User: The target is a DUF211 domain-containing protein from Pseudomonadota.

Target sequence: MIKLTRLVLDVLKPHQPNSYAFATRLAEVKPGLVVNLMVVEMDEHTHTIQLEIVGSDIPLDEIEDAINELGGSLHSIDEVQVENTTDDSSVGDA

Starting minibinder: MSREERIRRRAERKFERQKRRLLARYGSIVGSSMVLYRDDDGNFVLSTRFSTPTMTVSVKWKYPERAR

Here is the predicted structure of the unmutated complex.
């Protein structure tokens, strides 16, 4: 299976929610995610941020939906890392 | 009081507030860190990281030398 393991995104974020809340909500999309948010530039109305998301199977569609729900705008996907993994791990086996 | 000291003190307040929020929401924090440093261009960079048993979040801010 081909799975996303790392994304780097360029996002335009409104002032609210703040950077901690924004990053935390993205990390809550799926257990085990690592979210790194860098504020690259702060204008009067928006922040330009770079998001790096690391995980074992990153749900890109859910990440994009969460960004939009938080009022962000995805400008570009700057880096993508995928891996071909074995199908022996069972998601949701709890 | 220097601009560096103002940045650091405000950063410490925000960092402590966020630490309390995460502890209240998730019950535990595995680790946290805050580092203020200068990049190659001379800008202050604040780097923070918080870890819980289920996630890791880091946030960085760049502070330009002058208002831009």
């Amino acid at each position: 299976m081909i799975k996303l393991t790392r994304l780097v995104l360029d996002v335009l974020k409104p002032h609210q929610p703040n950077s901690y809340a924004f990053a935390t909500r993205l990390a809550e999309v799926k257990p085990g995610l690592v979210v790194n948010l860098m504020v690259v530039e702060m204008d009067e109305h928006t922040h330009t941020i770079q998001l790096e998301i690391v995980g074992s199977d990153i749900p890109l569609d859910e990440i994009e939906d969460a960004i939009n729900e938080l009022g962000g705008s995805l400008h570009s996907i700057d880096e993508v890392q995928v891996e071909n993994t074995t199908d022996d791990s069972s998601v949701g086996d709890a | 009081m220097s601009r560096e000291e103002r940045i650091r003190r405000r950063a410490e307040r925000k960092f402590e507030r966020q630490k309390r929020r995460l502890l209240a929401r998730y019950g535990s924090i595995v680790g946290s860190s805050m580092v203020l440093y200068r990049d190659d261009d001379g800008n202050f960079v604040l780097s923070t990281r918080f870890s819980t048993p289920t996630m890791t979040v880091s946030v960085k801010w760049k502070y330009p030398e002058r208002a831009r």

All structures and binding effects discussed here are computed predictions, not laboratory measurements.

The first round pairs Q18M with K60Q. The binder's Q18, in helix 1, rests against target Y20. Its K60, in strand 3, touches target M38 and forms backbone hydrogen bonds with L37 and V39. How does binding strength respond?

Advisor: Predicted binding strength decreases, so the starting design remains the incumbent. No reliable pose emerges, and the loss cannot be assigned to either mutation alone.

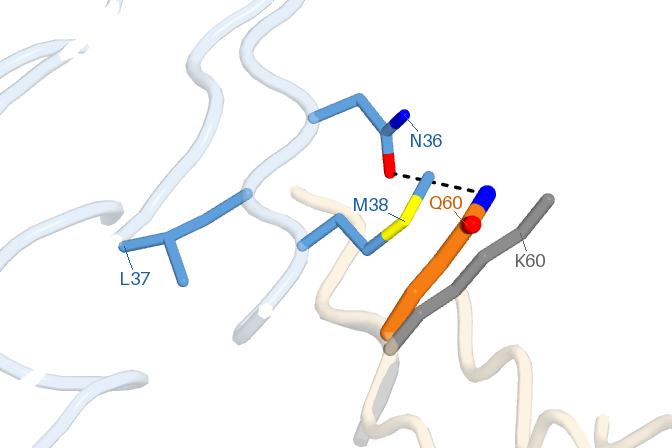
K60Q near target N36, L37 and M38, with the old side chain gray, the new one orange and target residues blue. These views use one predicted model apiece and draw its polar contacts as dashes; the text goes by what most predictions agree on, which may be fewer bonds.

User: Binder V59, in strand 3, nestles against target S19, Y20 and L37. Is V59S a gain or a loss?

Advisor: A large predicted loss. The binder's placement becomes uncertain, but small, polar serine probably gives up valine's hydrophobic packing.

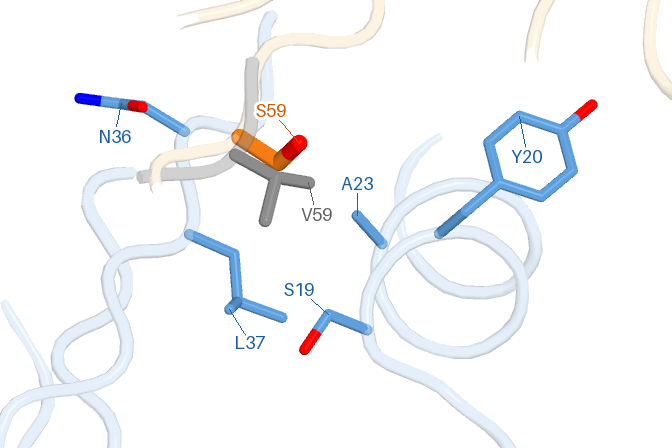
V59S beside target S19, Y20, A23, N36 and L37.

User: R68, at the binder's tail, has no lasting contact with the target. Evaluate R68A: better binder, worse binder, or equivalent?

Advisor: Equivalent, as modelled, and the mutation is not kept. Alanine finds no partner either, which likely explains the indifference.

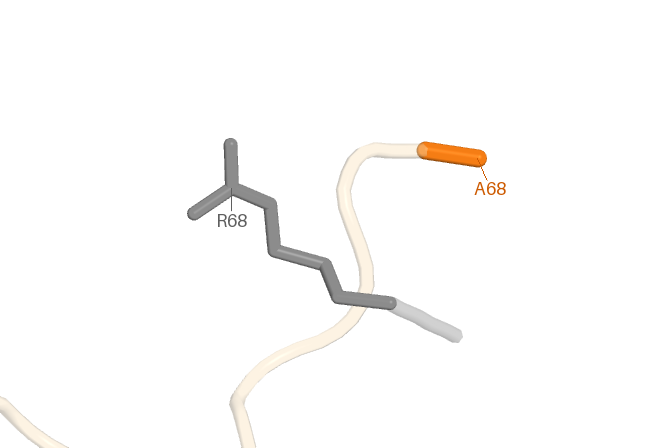
R68A, with the old binder overlaid on the new pose and no target residue near enough to draw.

User: Identify the impact of V59I, at the binder position that meets target S19, Y20 and L37.

Advisor: Computed binding strength decreases sharply, leaving no trustworthy pose. Isoleucine is hydrophobic too, but one carbon larger. Together with the serine result, this suggests a site closely fitted to valine.

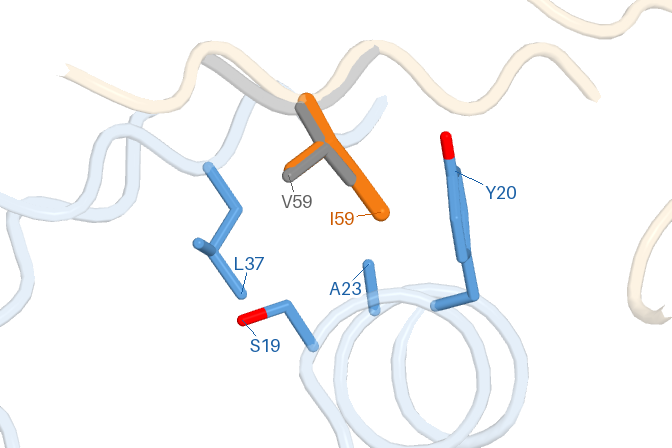
V59I beside target S19, Y20, A23 and L37.

User: Binder K60 pairs its backbone with target L37 and V39 and lies against M38. Is K60L a gain or a loss, in your view?

Advisor: Seemingly neither; the prediction is a wash, and K60 stays. Leucine keeps the same contacts. Backbone bonds need no particular side chain, and lysine's charge appears dispensable.

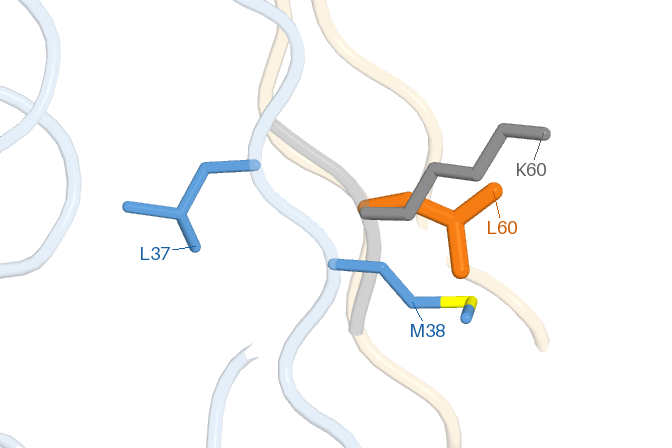
K60L next to target L37 and M38.

User: Binder V57, in strand 3, sits against A23 in the target's helix. Is V57F better, worse, or equivalent?

Advisor: A far worse binder, by prediction. There is no dependable pose to inspect, but the ring may be too bulky to let the binder's strand lie against the target.

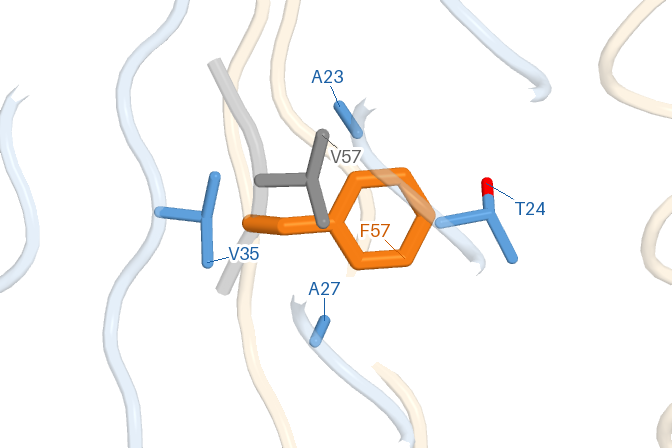
V57F among target A23, T24, A27 and V35.

User: Binder Q18 touches target Y20, while K62, in the binder's strand 3, only grazes target V39 and M42. What is the impact of Q18D with K62L?

Advisor: Expected binding strength falls steeply, and the complex cannot be modelled with confidence. A short, charged aspartate may be a poor partner for the Y20 ring, though K62L could also be responsible.

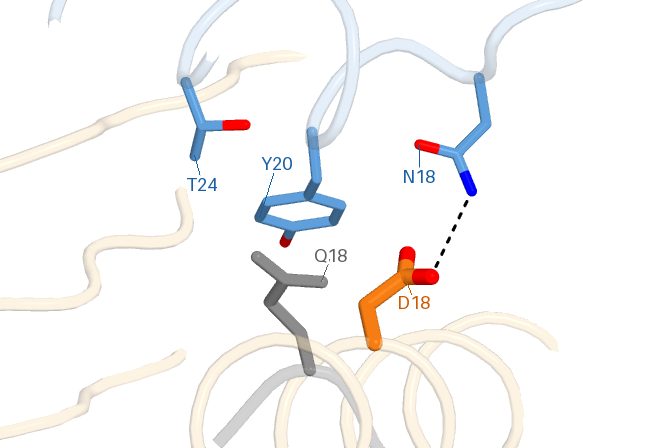
Q18D near target N18, Y20 and T24.

User: Binder M55, in strand 3, lies across target T24 and A27. Would you call M55L a gain or a loss?

Advisor: A predicted loss, with the new contacts unresolved. Leucine's forked side chain may cover this patch of helix less well than methionine's longer one.

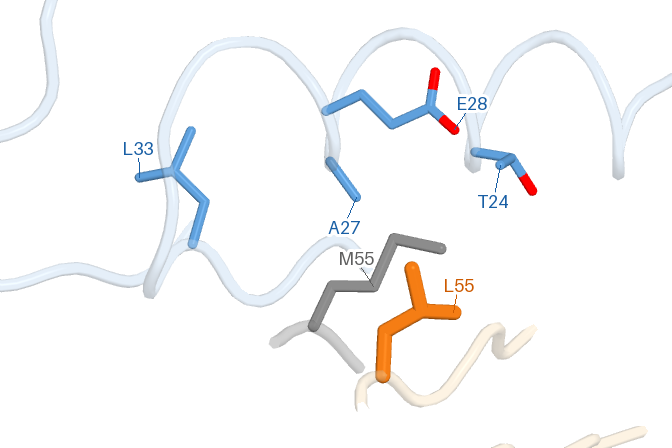
M55L beside target T24, A27, E28 and L33.

User: Evaluate Q18K, which replaces only the binder glutamine that meets target Y20: better, worse, or equivalent?

Advisor: Worse in the predictions, so the starting design is still the incumbent. The pose is unsettled; a flexible, charged side chain may fit poorly beside Y20.

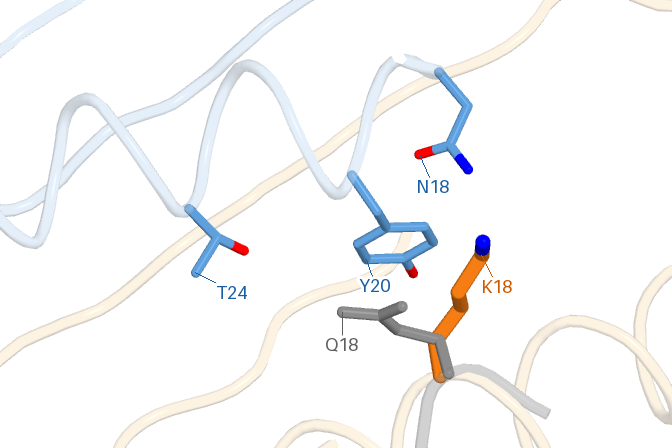
Q18K near target N18, Y20 and T24.

User: Identify the impact of Q18Y, at that same contact with target Y20.

Advisor: Predicted binding strength increases, and this variant becomes the incumbent. Binder Y18 keeps the contact with target Y20 and adds a hydrogen bond to T24. Its rigid ring probably supplies a packing surface while holding the hydroxyl within reach of the threonine, a combination that methionine, aspartate and lysine lack.

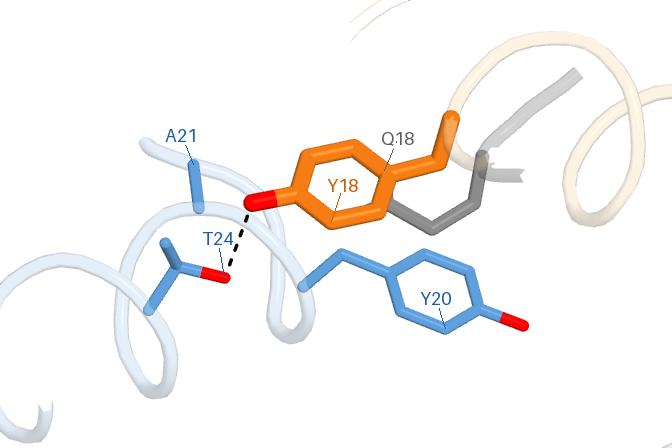
Q18Y beside target Y20, A21 and T24.

User: Binder M55 still covers target T24 and A27. Is M55F a gain or a loss?

Advisor: Neither, as computed, so M55 stays. Phenylalanine touches the same residues, suggesting that its ring can match methionine's reach where leucine may fall short.

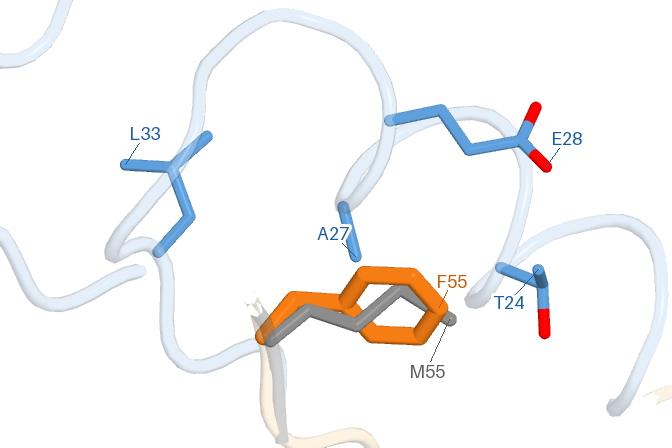
M55F beside target T24, A27, E28 and L33.

User: Binder F50, in strand 2, leans on target Y20. Does F50I make a better, worse, or equivalent binder?

Advisor: A better one, by prediction, and F50I joins Y18 in the incumbent. I50 has no persistent target contact, but binder F15 now meets target Y20, while binder M55 loses touch with target T24. Removing the ring may let neighboring side chains settle differently around Y20, although the contacts alone do not explain the net gain.

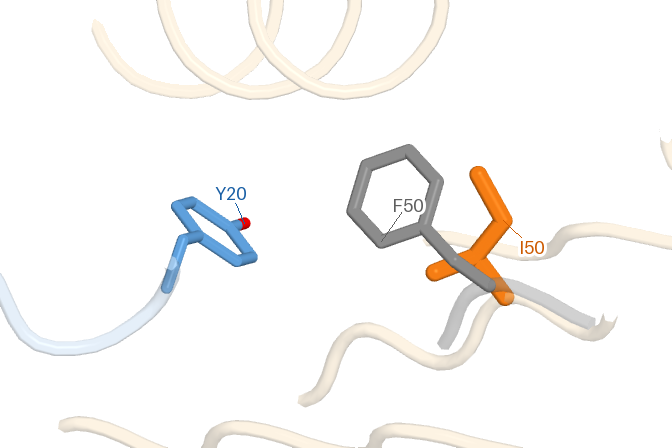
F50I with target Y20.

User: Binder V45, also in strand 2, makes no regular contact with the target. What does V45I do to binding strength?

Advisor: Modelled binding strength is essentially unaffected, and V45 is retained. Isoleucine does not engage the target either, so the extra carbon probably matters little.

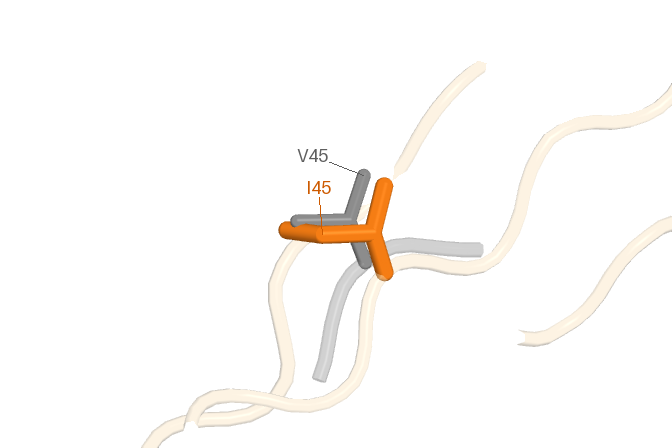
V45I, with no target residue close enough to show.

User: This round combines R21D and M55F. Binder R21, in helix 1, has no stable target contact, and binder M55 now touches only target A27. Gain or loss?

Advisor: A predicted gain, and both mutations enter the incumbent. F55 spans target T24 and A27, restoring the lost contact, while D21 stays out of the interface. The restored packing may help, as may the changed charge on helix 1. M55F alone is neutral before F50I and untested alone after it, so neither mutation can take the credit.

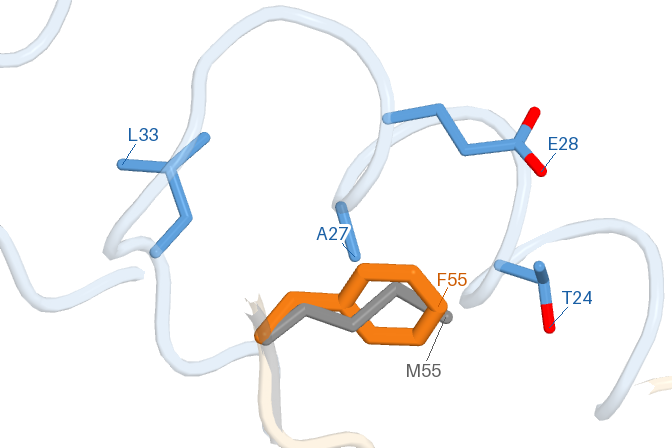
M55F with target T24, A27, E28 and L33.

User: Binder Y26, in helix 1, rests on target E28 and hydrogen bonds to it. Evaluate Y26H: better, worse, or equivalent?

Advisor: A worse binder, as modelled. Histidine keeps both interactions, and binder F55 also reaches target E28, so the contacts do not account for the decline.

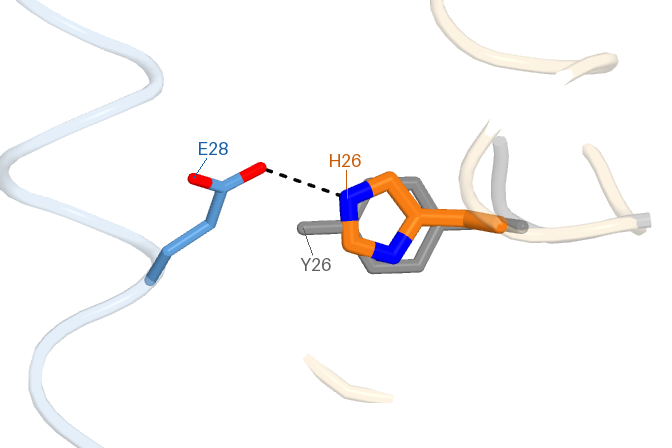
Y26H next to target E28.

User: Binder R25, in the same helix, forms a salt bridge with target E28. Identify the impact of R25W.

Advisor: Predicted binding strength decreases greatly, and the incumbent stands. Tryptophan makes no sustained contact with the target. Losing the positive charge opposite E28 is the likely cause.

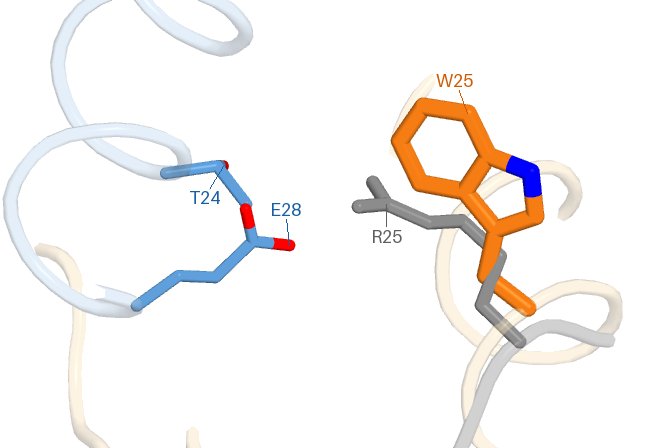
R25W near target T24 and E28.

User: Which design is best overall?

Advisor: The incumbent carrying Q18Y, R21D, F50I and M55F, which is predicted to bind far better than the starting design and has a confidently modelled interface.

Final sequence: MSREERIRRRAERKFERYKRDLLARYGSIVGSSMVLYRDDDGNFVLSTRISTPTFTVSVKWKYPERAR

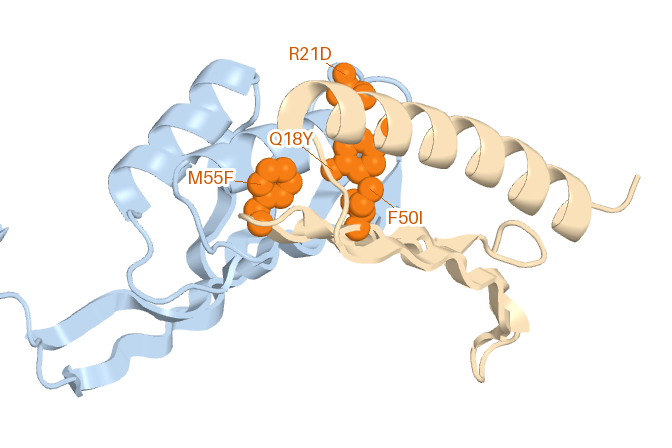
The final complex, with the target pale blue, the binder pale orange and side chains that differ from the start as orange spheres.

User: What does this target want from a binder?

Advisor: The predictions favor a strand that pairs with the target's own. Binder T54, T56, S58 and K60 form backbone hydrogen bonds along the target from G32 to V39, with leucine also tolerated at position 60. The intervening binder side chains face the target's helix and appear to need a close hydrophobic fit: phenylalanine or methionine at 55, and compact valines at 57 and 59. Binder W61, never varied, meets target Y20 and V39.

Around target Y20, the favored binder has F15, a hydrogen-bonding T48 and a tyrosine at 18 that also bonds to target T24, with isoleucine preferred to phenylalanine at 50. Opposite target E28, the predictions favor the binder's positively charged R25 and hydrogen-bonding Y26.

On the binder, they argue against serine or isoleucine at 59, a bulky ring at 57, leucine at 55, lysine at 18, histidine at 26, and trading the salt bridge at 25 for tryptophan.